# Interface substitutions in a minibinder against a GmrSD domain protein

The target was a GmrSD restriction endonucleases N-terminal domain-containing protein from Bacillales.

Target sequence: METGENIRIIVPTPDMKWGFFTVDVSRDEMSVAQFMSRLEVFKFNDPIQRNCVWPIEKKSLLIVSVLEEVSIGEIKTEVIRQNKKKFRNVLDGKQRLTTIRDYVRNRYALKDAFVRCFDEDGEQVLINVSGMYFNDLPQQYQDRIMALILDIKSYDDLDEKMKAELFQRWNNGEALKPSQLRKSKMSYDLLFAISELKQLEVFTAGFSNSAVNNDTHSDMLLKALSVLKTDNNTALDSKSINKFLDEDAFKTADIEELKELGNYLNDVYTLLDEKSVKKSFGASKSVTLLYVSKQAMKENRSPEEFASWVQTFFVKDYNKSGYSTSSGTTKLDSVKRRNNLGLEHYQTHFSN

Starting minibinder sequence: SPAESFLQRVVAAAASRDPGASIGRVAENDTTDPLARRLRRELAAGGRSPDEIVAAYIRLQAPQLSDAGVRRLERQARVLGLPQFVPVLREAA

This is the structural model for those sequences.
């Protein structure tokens, strides 16, 4: 029986506000030339960062904006000390910095890029720099890029809670995609684990480039944790996943289990041809495979034995299995049904 | 126009710190493009400065441009500090 107690809105504790107010913040101006000469000081791999890869059109617009001296905004870093050296951990502006870095390194050509300037008569002239790498640009444009002043704000003495709160505030109440909102709710242990696991080939091979760019494989890993934690007794909608994150439900043991199962499935993946991989390692199917692999590892099934079953279930028997009728839905009954179909087929396959 | 667009890139590359290398990279960006292939042939002939190669290429391609296209390229060349190409563009038109 629930209590009749009124629920108050929780005001942040003084410790959280104090953390921000006591944080040492410095502002630096650094040219692109200085940034390029000191690249080893910058770290770009903090998992709190958005995992969006910019298309070439957006990268090109940034470079044109630099050339036209349109503001590209403030870069936010954290000071890290490692082996008595100071590093700048980029918390906001990773894509802007890496876009500039990679262009100055001559790594890509601009697409549909025109730089506005004016002649002596005041008429607009468009300089077509489409298809140009950095070294191909007019010399005055190369110099202008290198001379651009980056506005960098550095935070010192941040802890994980302060970083999460800053990240939420920097989004200024913008509507976040579900995956971005979930990142702001994760512990760093979970963020690191998902960041590492999603790099396994098994968790990209069945996804489109668009799905990878939208970080769909991170969502899949969170869904797999939820299914494993509850023994296949959960919906997988955003509300259900966010509840697990808000409650800090995934502990060290849960994370280590996911790593073991992920490595096992990556071994299985290497034994399958490309066609079988595409049929077997999509988002919903990967959740099922992680769930069933827990039983397989408990029974000491080799990756070879499990790969044989994967080919049987998702390639040979898929159309008659009934799996597809519940695929892609996040509702409790559908999630339970499709994962149970996988587990039951696995158990039958090895019972004889 | 594809000819105008490509010629704009060639002229912009001619303003780089190393015009010969930059024009070469423009010529290699699309190996199937006939406009790029023709530029590669001019580069391969050797014995000419980058300015001479660009001027020769302008003479080959500018007759395909509209009067407005030629005027745009003239303004581009002047803004980029390459006024030596203006008479070549006018002559070829």
């Amino acid at each position: 029986m629930e209590t009749g107690e009124n629920i108050r809105i929780i005001v942040p504790t003084p410790d959280m506000k104090w953390g921000f107010f006591t944080v040492d913040v410095s502002r630096d101006e650094m040219s692109v030339a200085q940034f390029m000469s000191r690249l080893e000081v910058f770290k770009f791999n903090d998992p709190i960062q958005r995992n969006c890869v910019w298309p070439i059109e957006k990268k090109s617009l940034l470079i044109v904006s630099v050339l036209e001296e349109v503001s590209i905004g403030e870069i936010k870093t954290e000071v890290i000390r490692q082996n008595k050296k100071k590093f700048r951990n980029v918390l906001d502006g990773k894509q802007r910095l890496t876009t500039i870095r990679d262009y100055v390194r001559n790594r890509y050509a601009l697409k549909d890029a025109f730089v506005r300037c004016f002649d002596e008569d005041g008429e607009q002239v468009l300089i077509n720099v489409s298809g140009m790498y950095f070294n191909d640009l007019p010399q005055q444009y190369q110099d202008r890029i290198m001379a651009l002043i980056l506005d960098i704000k550095s935070y010192d003495d941040l802890d994980e809670k302060m970083k999460a709160e800053l990240f939420q505030r920097w989004n200024n109440g913008e509507a976040l995609k579900p995956s971005q909102l979930r990142k702001s709710k994760m512990s760093y242990d979970l963020l690191f684990a998902i960041s590492e696991l999603k790099q396994l080939e098994v968790f990209t091979a069945g996804f489109s480039n668009s799905a990878v760019n939208n970080d769909t494989h991170s969502d899949m890993l969170l869904k797999a944790l939820s299914v494993l934690k509850t023994d296949n007794n959960t919906a997988l909608d955003s509300k259900s996943i966010n509840k697990f994150l808000d409650e800090d439900a995934f502990k060290t043991a849960d994370i280590e289990e996911l790593k073991e199962l992920g490595n096992y499935l990556n071994d299985v993946y290497t034994l399958l041809d490309e066609k079988s991989v595409k049929k077997s390692f999509g988002a919903s199917k990967s959740v099922t495979l992680l769930y069933v692999s827990k039983q397989a590892m408990k029974e000491n099934r080799s990756p070879e034995e499990f790969a044989s079953w994967v080919q049987t279930f998702f390639v040979k028997d898929y159309n008659k299995s009934g799996y597809s009728t519940s695929s892609g839905t996040t509702k409790l009954d559908s999630v339970k049904r499709r994962n149970n179909l996988g587990l039951e087929h696995y158990q039958t396959h090895f019972s004889n | 126009s594809p000819a105008e667009s490509f010629l704009q890139r060639v002229v912009a590359a001619a303003a780089s710190r190393d015009p010969g290398a930059s024009i070469g990279r423009v010529a290699e960006n699309d190996t199937t493009d006939p406009l790029a292939r023709r530029l590669r042939r001019e580069l391969a002939a050797g014995g000419r400065s980058p300015d001479e190669i660009v001027a020769a290429y302008i003479r080959l391609q500018a007759p395909q441009l509209s009067d407005a296209g030629v005027r745009r390229l003239e303004r581009q060349a002047r803004v980029l500090g390459l006024p030596q190409f203006v008479p070549v563009l006018r002559e070829a038109a």

All structures here were computed rather than measured, so every effect on binding should be read as a prediction.

## Charged and small side chains in helices 1, 2 and 5

For the first substitution, R75E, the predicted binding verdict was unfavorable compared with the starting design. In binder helix 5, Arg75 had formed a salt bridge with target Glu123 and rested against target Val125. The variant could not be placed reliably on the target, so the contacts of Glu75 were unknown. Reversing the charge probably turned an attraction to Glu123 into a repulsion. The starting sequence remained the working design.

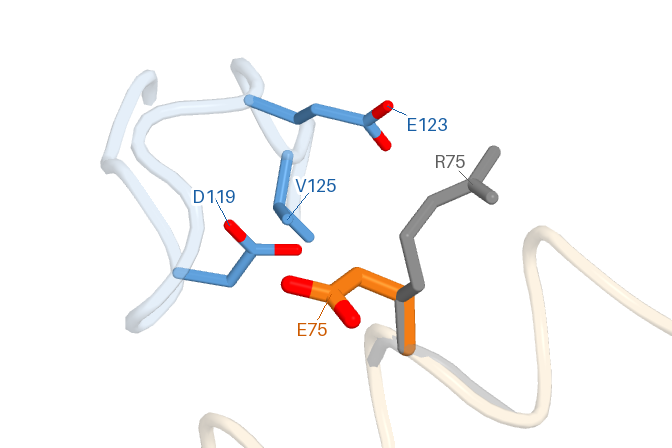
R75E, laid onto the earlier design's pose, with the old side chain in gray, the new one in orange, and target Asp119, Glu123 and Val125 in blue. The close-ups each come from a single predicted structure, whose polar contacts are dashed; a bond that most other predictions lack is treated as absent in the text.

Bearing the R9Y substitution, the binder was predicted to bind the target less strongly than the working design. Binder Arg9, in helix 1, had lain against target Ser130 and Met132, whereas the variant gave no trustworthy binding arrangement. No salt bridge had been involved, so shape may have mattered: a rigid aromatic ring cannot follow a surface as a flexible arginine can. Arg9 was retained.

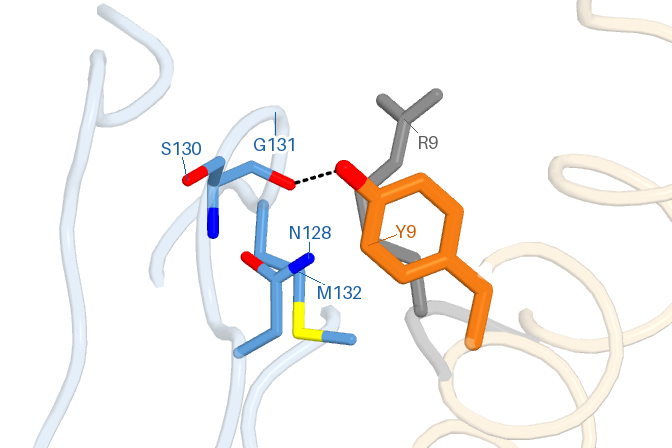
R9Y beside target Asn128, Ser130, Gly131 and Met132.

Together, R9K and A15I left the binder's modelled hold on the target looser than that of the working design. Both positions lay in helix 1, where Arg9 had met target Ser130 and Met132, and Ala15 had touched target Pro138 while making a backbone-to-backbone hydrogen bond with target Gln139. The variant's placement was too uncertain to assign new contacts. Lysine kept the charge but lacked arginine's flat guanidinium group, and a branched isoleucine might have pushed the backbones apart. Either could have been responsible, and neither was carried forward.

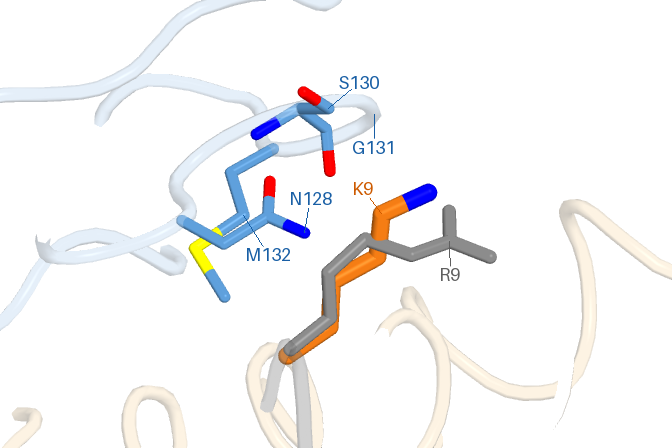
R9K, laid onto the earlier design's pose, near target Asn128, Ser130, Gly131 and Met132.

Of the working design and the A12D variant, the better predicted binder was the working design. Binder Ala12, also in helix 1, had nestled against target Met132 and Pro138. With aspartate there, no dependable complex emerged. A carboxylate is costly to strip of water, and these nonpolar neighbors probably offered it little in return. Alanine stayed.

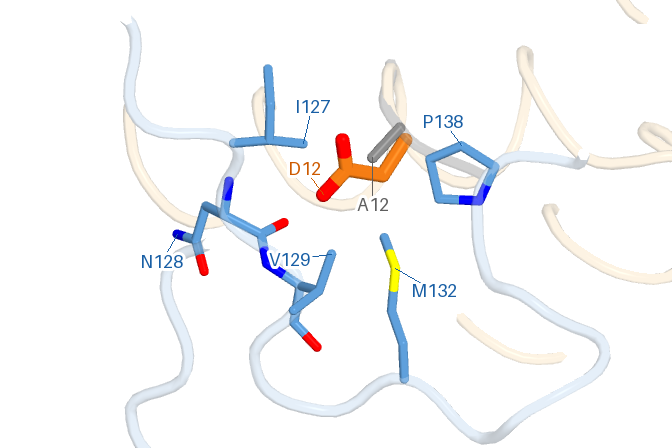
A12D, laid onto the earlier design's pose, with target Ile127, Asn128, Val129, Met132 and Pro138.

The computed consequence of R25D was weakened binding. Arg25, in binder helix 2, had leaned on target Asp136 and formed a salt bridge with it, while the variant had no well-defined position on the target. As with R75E, an acid had replaced an arginine facing a target acid, making lost attraction and added repulsion a likely explanation. The working design was still the starting sequence.

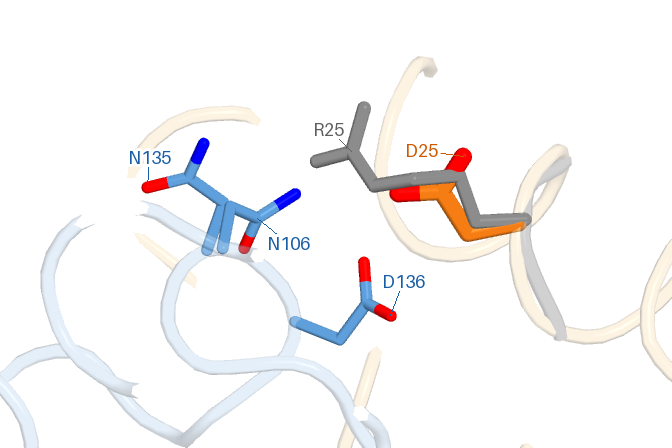
R25D, laid onto the earlier design's pose, near target Asn106, Asn135 and Asp136.

## Along helix 5

For Q76A, the predicted binding verdict was strongly favorable. Binder Gln76 had pressed against target Ile127, whereas Ala76 only grazed target Val125 and Ile127. Nearby, binder Val79 gained a backbone hydrogen bond to target Gln140. Removing a long polar side chain from this hydrophobic strand surface may have let the helix seat better, even though alanine itself made little contact. The variant became the working design.

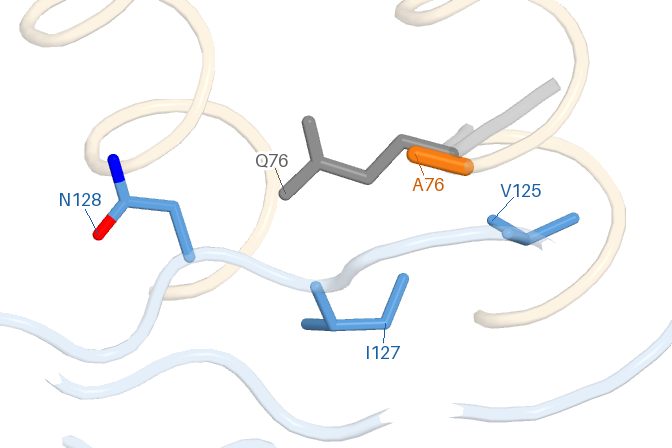
Q76A beside target Val125, Ile127 and Asn128.

With the D67P substitution added, the binder was expected to bind more strongly than the working design. Neither Asp67 nor Pro67, early in binder helix 5, kept up any contact with the target, so contacts did not explain the gain. Proline can stabilize the first turn of a helix, and losing a negative charge might have suited an acidic site, but both ideas remained conjecture. The working design now carried Q76A and D67P.

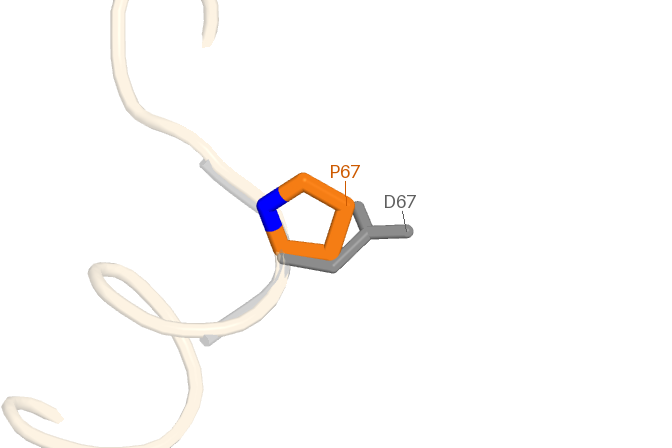
D67P, with no target residue close enough to be drawn.

## Helices 2 and 3, and target Asp136

The pair S22A and L35E left the binder's predicted hold tighter than that of the working design. Ser22, in binder helix 2, had originally hydrogen-bonded to the backbone of target Asn135, but by this stage it touched and hydrogen-bonded to target Asp136. Ala22 stayed against Asp136 without that bond. Binder position 35, in helix 3, had no lasting target contact as either leucine or glutamate. Alanine may have steadied its helix, or glutamate may have helped indirectly, but their effects could not be separated. Both joined the working design.

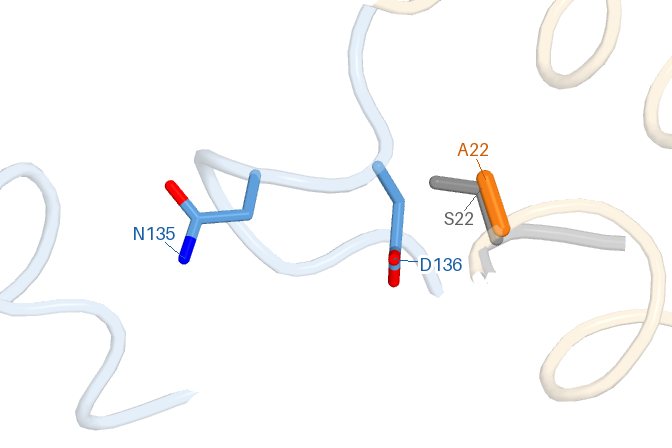
S22A beside target Asn135 and Asp136.

Between the updated working design and a variant repeating R25D, the better predicted binder was the working design, by a wide margin. Binder Arg25 had still been lying against target Asp136 in a salt bridge, and aspartate again left the complex unresolved. The substitutions adopted in the meantime had apparently not made that pairing dispensable, and Arg25 was kept.

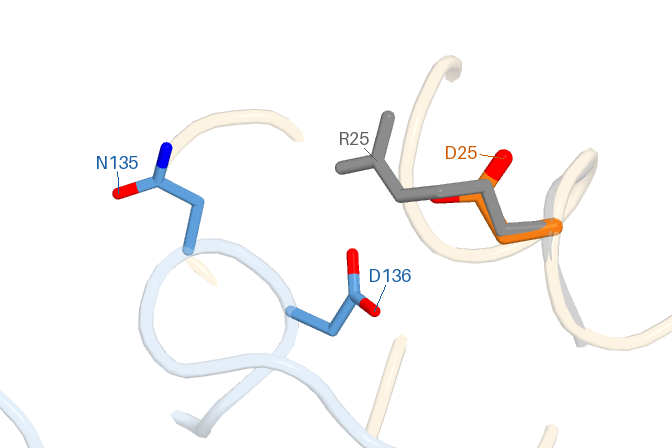
R25D, laid onto the earlier design's pose, with target Asn135 and Asp136.

The modelled consequence of A22D was greatly weakened binding. Binder Ala22 had sat directly against target Asp136, and the variant could not be positioned with any certainty. Serine and alanine, both small and neutral, had each been accommodated here. Aspartate was larger and probably brought like charges close together, so Ala22 remained.

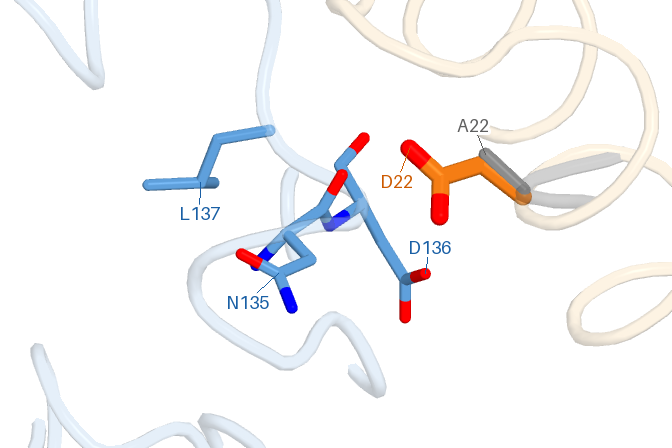
A22D, laid onto the earlier design's pose, near target Asn135, Asp136 and Leu137.

For R25N, the predicted binding verdict was strongly unfavorable. In place of the salt bridge between binder Arg25 and target Asp136, no reliable contacts could be assigned. Asparagine is neutral, so repulsion alone could not account for the losses at this position. The results with aspartate and asparagine together suggested a need for arginine's positive charge, its reach, or both. The working design was unchanged.

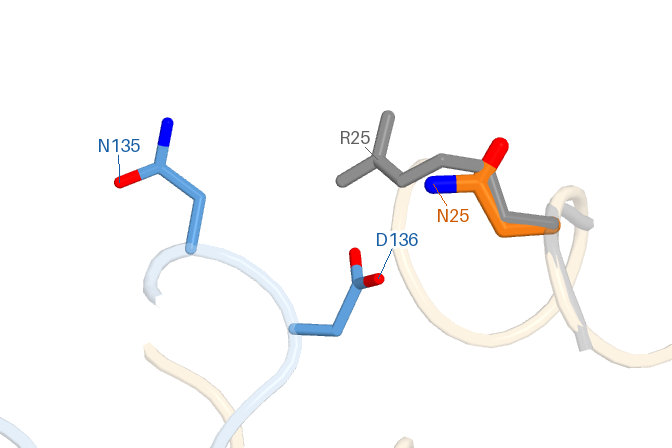
R25N, laid onto the earlier design's pose, beside target Asn135 and Asp136.

## Helix 5 and the loop after helix 1

Bearing the A76K substitution, the binder was predicted to bind far less strongly than the working design. Binder Ala76 had just brushed target Val125 and Ile127, and with lysine there was no credible bound arrangement. Both glutamine and lysine had now fared much worse than alanine, suggesting that a long, polar-tipped side chain was a poor fit against this nonpolar surface. Ala76 was retained.

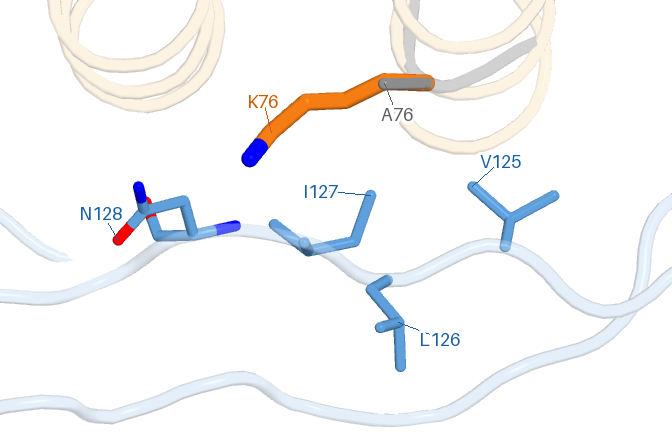
A76K, laid onto the earlier design's pose, with target Val125, Leu126, Ile127 and Asn128.

S16R left the binder's computed hold on the target much looser than that of the working design. Binder Ser16, in the loop after helix 1, had rested on target Asp136, but where Arg16 would lie remained uncertain. Although arginine could in principle pair with that acid, its bulk may have crowded the loop, and binder Arg25 already supplied a counter-charge. The substitution was dropped.

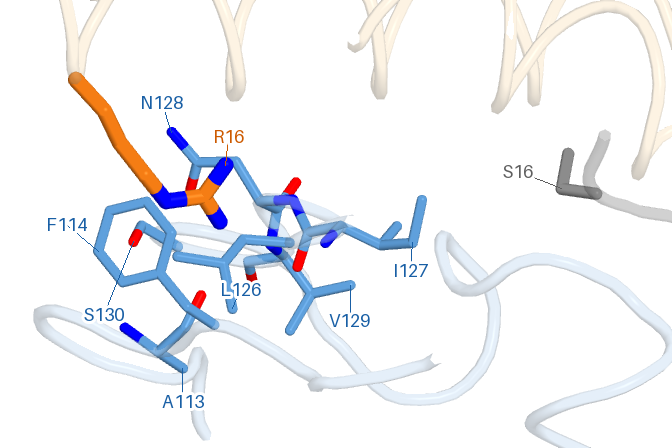
S16R, laid onto the earlier design's pose, with target Ala113, Phe114, Leu126, Ile127, Asn128, Val129 and Ser130.

Of the working design and the S16V variant, the working design was by far the better predicted binder. Binder Ser16 had contacted target Asp136, whereas the valine variant yielded no interface certain enough to interpret. Valine and arginine differ chemically but are both larger than serine, which pointed to limited room or to a loop shape that favored serine. Ser16 stayed.

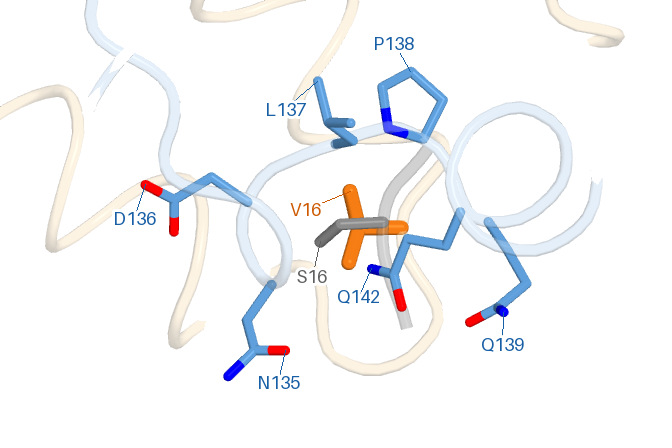
S16V near target Asn135, Asp136, Leu137, Pro138, Gln139 and Gln142.

## The whole interface

The best design overall carried S22A, L35E, D67P and Q76A. It was predicted to bind far better than the starting design, and its interface was modelled with confidence.

Final sequence: SPAESFLQRVVAAAASRDPGAAIGRVAENDTTDPEARRLRRELAAGGRSPDEIVAAYIRLQAPQLSPAGVRRLERAARVLGLPQFVPVLREAA

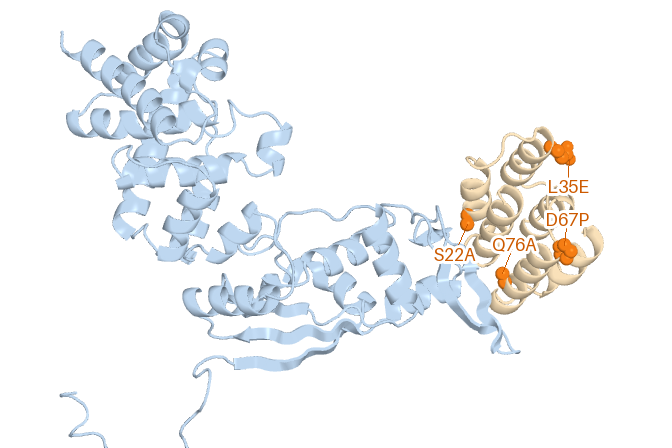
The final complex, with the target in pale blue, the binder in pale orange, and side chains that differ from the start as orange spheres.

The predictions favored a binder that covered the target's nonpolar patches and met its acids with arginines. In binder helix 1, Ser5 and Gln8 hydrogen-bonded to target Asn128, Arg9 lay across target Asn128, Ser130 and Met132, and Ala12 touched Met132. Binder Ala15 met target Pro138 and the backbone of Gln139, a residue also contacted by binder Arg17. In binder helix 5, Val79 covered target Cys117, Asp119 and Val125, while Leu80 covered target Ile127 and Pro138. Binder positions 5, 8, 17, 79 and 80 were never varied, so their preferences remained untested.

Around target Asp136, the predictions favored a long, positive side chain at binder position 25 and small, neutral ones at 16 and 22. Along the target's strands, they favored alanine at binder position 76 and arginine at 75, whose salt bridge had shifted from target Glu123 to Asp119 in the final model. They argued against acids at binder positions 12, 22, 25 and 75, asparagine at 25, tyrosine at 9, larger side chains at 16, and long polar ones at 76.